Target: lipoate--protein ligase from Archaea.

Target sequence: MLGKSVYKVPDGKLLKISLEFQGEKIISVKITGDFFLYPEEGIEAIEKSLSGKKLDRKLIAGEVSRAVQKNSIELFGISAEGIAEGVLLAGGAAK

Starting minibinder sequence: SSSMILTDFKANVAEMIRLNAKKNAADGDEGKAAVKREATRPRKRMMELMAIARADPGMKDVAAELQTLLNELKEYISQN

Folding the sequences together gives this model.
Amino acid sequence: MLGKSVYKVPDGKLLKISLEFQGEKIISVKITGDFFLYPEEGIEAIEKSLSGKKLDRKLIAGEVSRAVQKNSIELFGISAEGIAEGVLLAGGAAK
Amino acid sequence: SSSMILTDFKANVAEMIRLNAKKNAADGDEGKAAVKREATRPRKRMMELMAIARADPGMKDVAAELQTLLNELKEYISQN
């Protein structure tokens, strides 16, 4: 299934998610939007960390937080919780 | 020196604030992407200065102050 969301994170920036999933399993995620991060390749590490994971808010936020810590990523305008919400919204909007 | 590191860091914080405003004003996704690429240099410099301060035990207080400034910048960008 393919789903997309455009989500203004509370106390944050616009977040655009493209989600491919089957049942409750994430296959792939693309994360873009009106935010900064450093290093720039860190977004790919975050996206890859979500593949194979369950479409669950706490699990997704945890995976993002771990990827951010492991890769020394600095986020400006988004958060692990905001990404998790954006992914769930994309799952809910899937056709 | 500690004073030079802090001054340099603050200059890059100010540049990030300017670039955030430029990004908000930019027209379309490509315009915003161009500003985000321009912001690579001040972000990189801030992280380099943080690493220098953290590597030197004599700069423990400076490193803590840089972290405070970084956290404040992240909050500012989130709200603006």

The structures and binding outcomes described here were computed rather than measured, so experiments might tell a different story.

## Mutant 1: p.Ala39Ser

The edit p.Ala39Ser, in binder helix 2, left predicted binding about the same, and the starting design remained the template. Serine lay against target Phe36 as alanine had, suggesting room for an added hydroxyl. Binder Asn20 gained a hydrogen bond to target Lys13 while binder Ile77 lost its backbone bond to that residue, and binder Arg43 lost contact with Phe36.

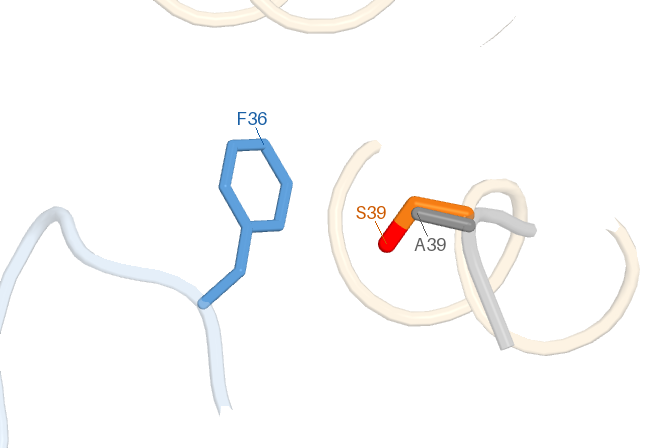
The p.Ala39Ser edit, with the old side chain in gray, the new one in orange and target Phe36 in blue. Dashes in these pictures mark polar contacts in a single prediction; some don't hold up in repeat predictions, and the text doesn't count them.

## Mutant 2: p.Lys23Tyr

In helix 1, p.Lys23Tyr gave a predicted gain and became the template. Lysine had formed a salt bridge with target Asp34 but also sat near the positive charge of target Lys13. Tyrosine hydrogen-bonded to Asp34 and kept the packing against Asp34 and target Phe36, so it probably relieved repulsion while preserving the useful contacts.

Elsewhere, binder Asn20 gained a hydrogen bond to Lys13. Binder Ile77 and Asn80 lost their backbone hydrogen bonds to Lys13, and binder Asp29 lost its salt bridge with target Lys16.

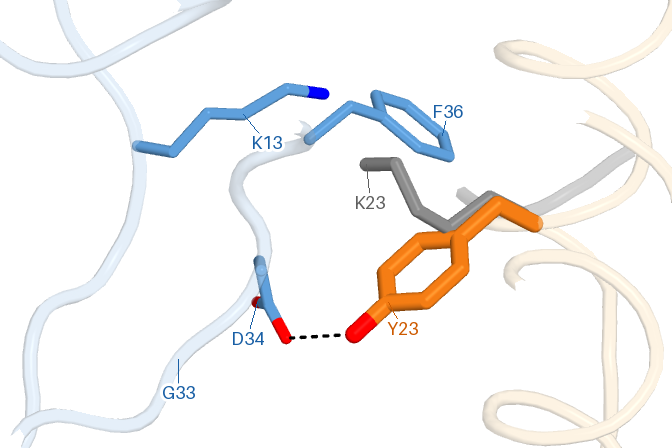
The p.Lys23Tyr edit with target Lys13, Gly33, Asp34 and Phe36.

## Mutant 3: p.Leu70Phe

A large predicted loss followed p.Leu70Phe in helix 3. Leucine had rested on target Phe76, and phenylalanine reached both Phe76 and target Glu74. However, binder Lys74 stopped packing against Glu74, and binder Met16 came away from target Phe36. The larger, more rigid ring may have made its new contact at the expense of the existing fit.

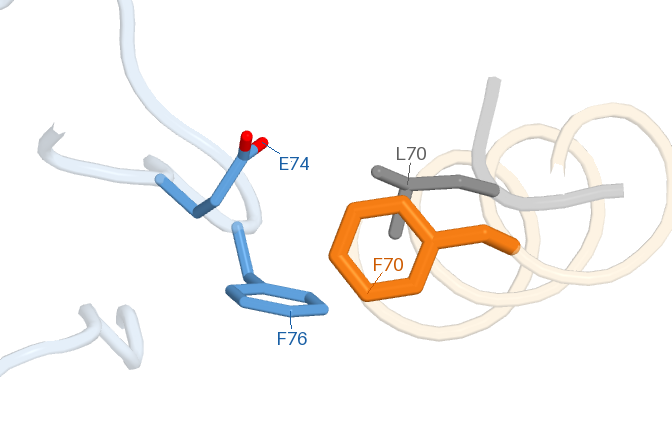
The p.Leu70Phe edit beside target Glu74 and Phe76.

## Mutant 4: p.Asn80Asp

At the binder's C-terminus, p.Asn80Asp caused a large predicted loss. Asparagine had only grazed target Lys13, whereas aspartate formed a salt bridge with it. That pairing looked favorable, so the contacts did not explain the loss.

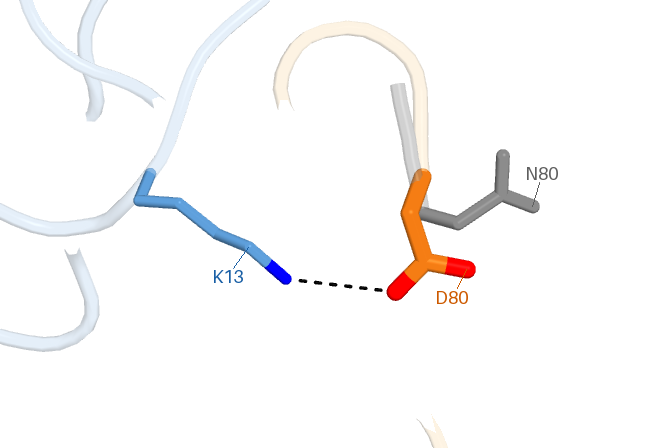
The p.Asn80Asp edit with target Lys13.

## Mutant 5: p.Lys74Gly

The helix 3 edit p.Lys74Gly produced a large predicted loss. Lysine had lain against target Glu74 and Phe76 and formed a salt bridge with Glu74. Glycine only brushed target Phe76 and Gly77, although binder Leu70 picked up a contact with Glu74. Removing both the packing and the charge pair was the likely cause, perhaps compounded by glycine's tendency to destabilize helices.

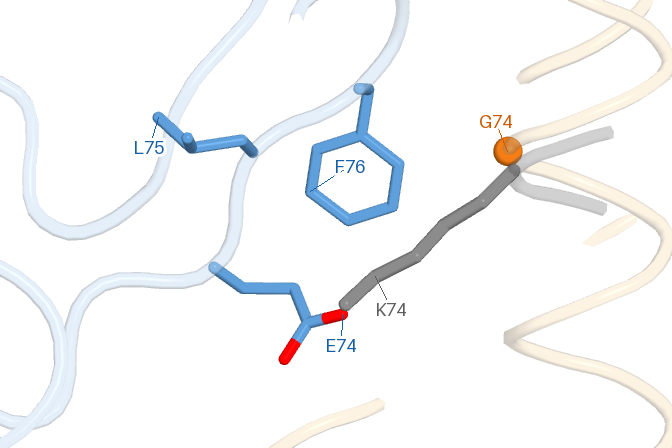
The p.Lys74Gly edit with target Glu74, Leu75 and Phe76.

## Mutant 6: p.Ile77Glu

With p.Ile77Glu, also in helix 3, the predicted loss was large. Isoleucine had bridged the rings of target Phe36 and Phe76, while glutamate scarcely reached Phe76. A carboxylate was probably a poor match for this nonpolar surface.

The binder also shifted on the target. Its Met16 and Tyr23 lost their packing against Phe36, and its Asn20 lost the hydrogen bond to target Lys13. New contacts from binder Lys36 to target Asp34, and from binder Lys74 to the backbone of target Leu75, did not compensate.

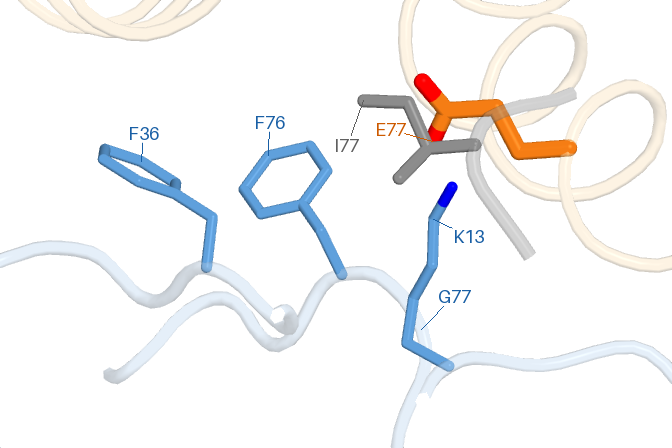
The p.Ile77Glu edit among target Lys13, Phe36, Phe76 and Gly77.

## Mutant 7: p.Leu73Met

The edit p.Leu73Met in helix 3 brought a large predicted loss. Both side chains lay against target Phe76, so the contacts offered no explanation. Branched leucine may have fitted this position better than the more flexible methionine.

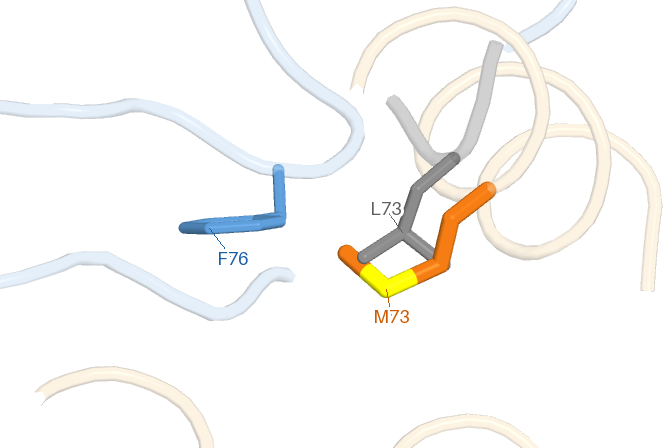
The p.Leu73Met edit next to target Phe76.

## Mutant 8: p.Lys74Phe

Another edit at binder position 74, p.Lys74Phe, led to a large predicted loss. The mutant could not be placed reliably on the target, leaving its contacts unknown. Phenylalanine could not have reproduced lysine's salt bridge with target Glu74. Together with the glycine result, this suggested that the position needed a positive charge, a long flexible side chain, or both.

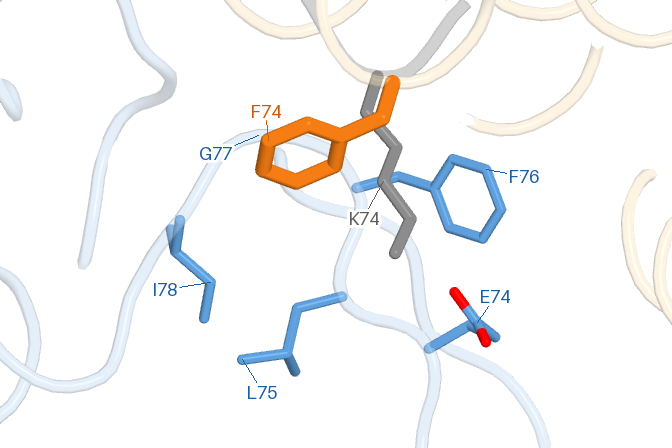
The p.Lys74Phe edit with target Glu74, Leu75, Phe76, Gly77 and Ile78.

## Mutant 9: p.Met16Trp

In helix 1, p.Met16Trp resulted in a predicted loss. Methionine had contacted target Phe36, and tryptophan extended to target Phe76 as well. Binder Ile77 regained its backbone hydrogen bond to target Lys13, but binder Asn20 lost its bond to that residue. Binder Ala39 also came off Phe36, and binder Arg43 off Phe76, so the bulky indole may have crowded its neighbors away from the rings.

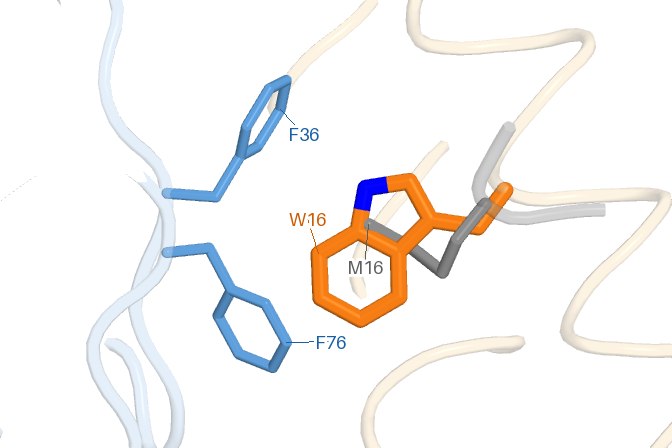
The p.Met16Trp edit with target Phe36 and Phe76.

## Mutant 10: p.Glu30Lys

Predicted binding was essentially unchanged by p.Glu30Lys in helix 2, and the edit was not kept. Neither residue made a lasting contact with the target, which probably explained why reversing the charge mattered so little.

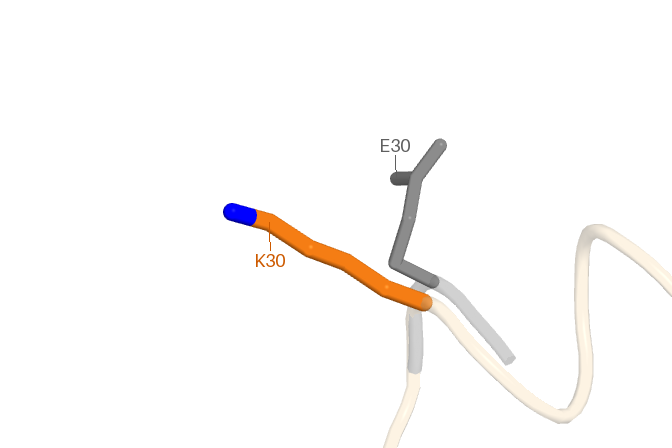
The p.Glu30Lys edit, with no target residue near enough to draw.

## Mutant 11: p.Ser78Trp

Near the end of helix 3, p.Ser78Trp gave a large predicted loss. The serine's backbone had hydrogen-bonded to the backbone of target Gly12, but the mutant had no dependable binding geometry from which to read contacts. Such a bond requires the two main chains to approach closely, which may have left too little room for tryptophan.

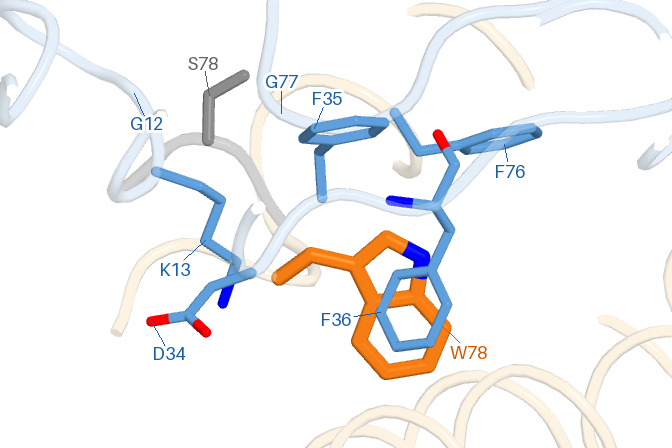
The p.Ser78Trp mutant overlaid on the template's pose, with target Gly12, Lys13, Asp34, Phe35, Phe36, Phe76 and Gly77.

## Mutant 12: p.Ala39Val

The helix 2 edit p.Ala39Val was predicted to be neutral, and the template stayed as it was. Valine kept alanine's contact with target Phe36, while binder Met16 and Arg43 lost theirs. As with serine, the position seemed to accept a modestly larger side chain without benefiting from it.

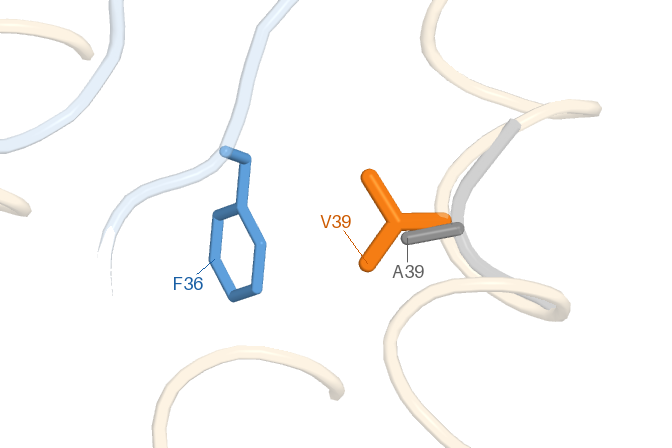
The p.Ala39Val edit beside target Phe36.

## Mutant 13: p.Ser78Ala

Neither a predicted gain nor a loss came from p.Ser78Ala in helix 3, so serine was retained. Alanine preserved the main-chain hydrogen bond with target Gly12. The serine hydroxyl therefore appeared dispensable, and the contrast with tryptophan pointed to small size as the important property.

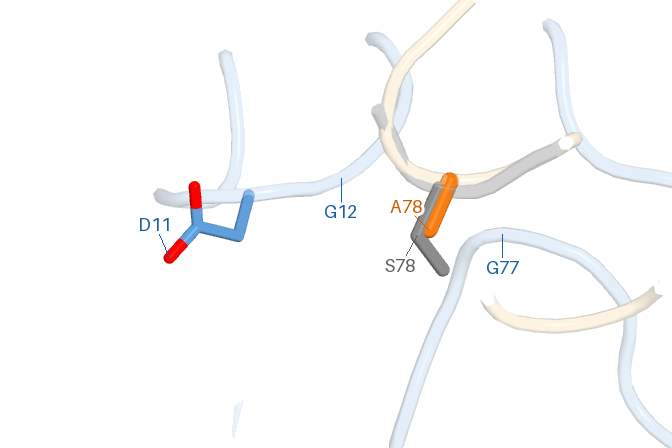
The p.Ser78Ala edit with target Asp11, Gly12 and Gly77.

## Mutant 14: p.Arg43Met

In helix 2, p.Arg43Met produced a large predicted gain and joined p.Lys23Tyr in the template. Arginine had lain against target Phe36, Leu37, Tyr38 and Phe76, with a hydrogen bond to the Leu37 backbone and a salt bridge to target Glu40. Methionine kept the packing and gave up those polar interactions.

Burying a charge means stripping away its water, and among these largely nonpolar residues arginine's polar partners may not have repaid that cost. Methionine probably filled the same space without the penalty.

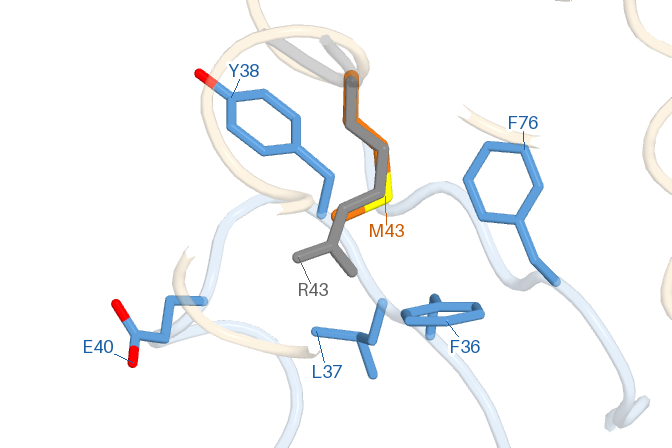
The p.Arg43Met edit among target Phe36, Leu37, Tyr38, Glu40 and Phe76.

## Mutant 15: p.Leu19Ile

Against the new template, p.Leu19Ile in helix 1 made no appreciable predicted difference and was not carried forward. Leucine had only skimmed target Phe36, whereas isoleucine settled against it. Meanwhile, binder Thr40 lost its packing against target Tyr38, and the two changes may have canceled out.

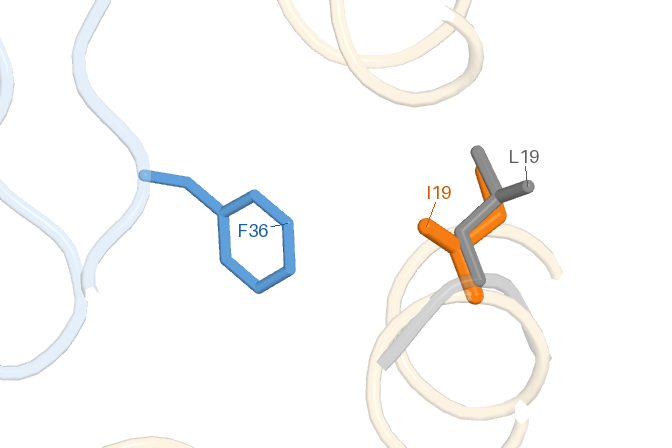
The p.Leu19Ile edit with target Phe36.

## Mutant 16: p.Ser78Glu

A predicted loss accompanied p.Ser78Glu in helix 3. Glutamate leaned on target Gly77, but the main-chain hydrogen bond with target Gly12 disappeared. Given the alanine and tryptophan results, the longer side chain probably hindered the close backbone approach, although its charge may also have contributed.

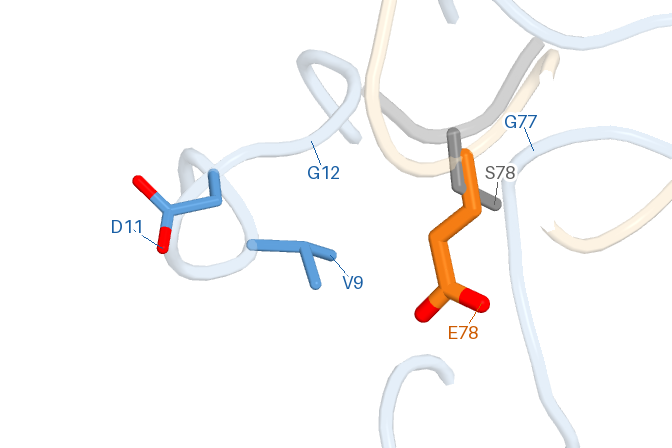
The p.Ser78Glu edit with target Val9, Asp11, Gly12 and Gly77.

## Mutant 17: p.Lys36Glu

The edit p.Lys36Glu in helix 2 came out as a predicted loss. Both side chains contacted target Phe36, but only lysine hydrogen-bonded to the backbone of target Gly33 and Phe35. An ammonium group can donate hydrogen bonds to backbone carbonyls and a carboxylate cannot, which likely accounted for the difference.

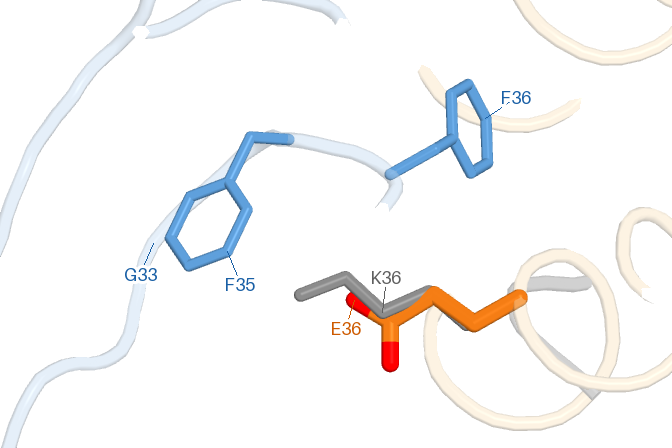
The p.Lys36Glu edit with target Gly33, Phe35 and Phe36.

## Mutant 18: p.Val35Thr

Predicted binding held about level with p.Val35Thr in helix 2, and the template was kept. Valine and the similarly shaped threonine each made only glancing contact with target Phe36, so the added polarity probably had little to disturb.

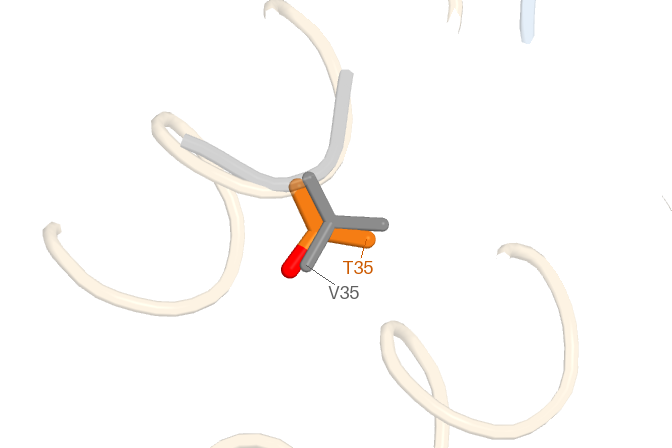
The p.Val35Thr edit, with no target residue close enough to show.

## Final design

The best design carried p.Lys23Tyr and p.Arg43Met. It showed a large predicted gain over the starting design, and its interface was modelled with confidence.

Final sequence: SSSMILTDFKANVAEMIRLNAKYNAADGDEGKAAVKREATRPMKRMMELMAIARADPGMKDVAAELQTLLNELKEYISQN

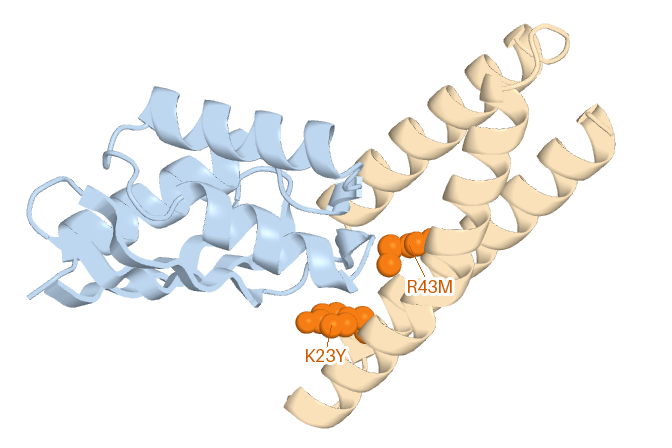
The whole final complex, with the target in pale blue, the binder in pale orange and the side chains from p.Lys23Tyr and p.Arg43Met as orange spheres.

## What this target wants from a binder

The predictions favored a closely fitted nonpolar surface around target Phe36, Tyr38 and Phe76. Binder Met43 touched all of these rings, and Ile77 spanned Phe36 and Phe76. Both positions fared much better with a hydrophobic side chain than with the charged alternative. Around them, binder Met16 and Ala39 covered Phe36, Leu70 and Leu73 covered Phe76, and Thr40, Lys44 and Met47 covered Tyr38.

The favored polar contacts were specific. They came from an uncharged tyrosine at binder position 23 bonding to target Asp34, a lysine at 36 bonding to the backbone of target Gly33 and Phe35, and a lysine at 74 pairing with target Glu74. Binder Asn20 bonded to target Lys13, and a small residue at 78, serine or alanine, preserved the backbone bond to target Gly12.

The predictions argued against large aromatics at binder positions 16, 70, 74 and 78, acidic residues at 36, 77, 78 and 80, glycine at 74 and even methionine at 73. The edits tried at 19, 30, 35 and 39 were tolerated without benefit. An added contact or salt bridge was no assurance of a predicted gain, and both gains came from replacing a positive charge while keeping the existing packing.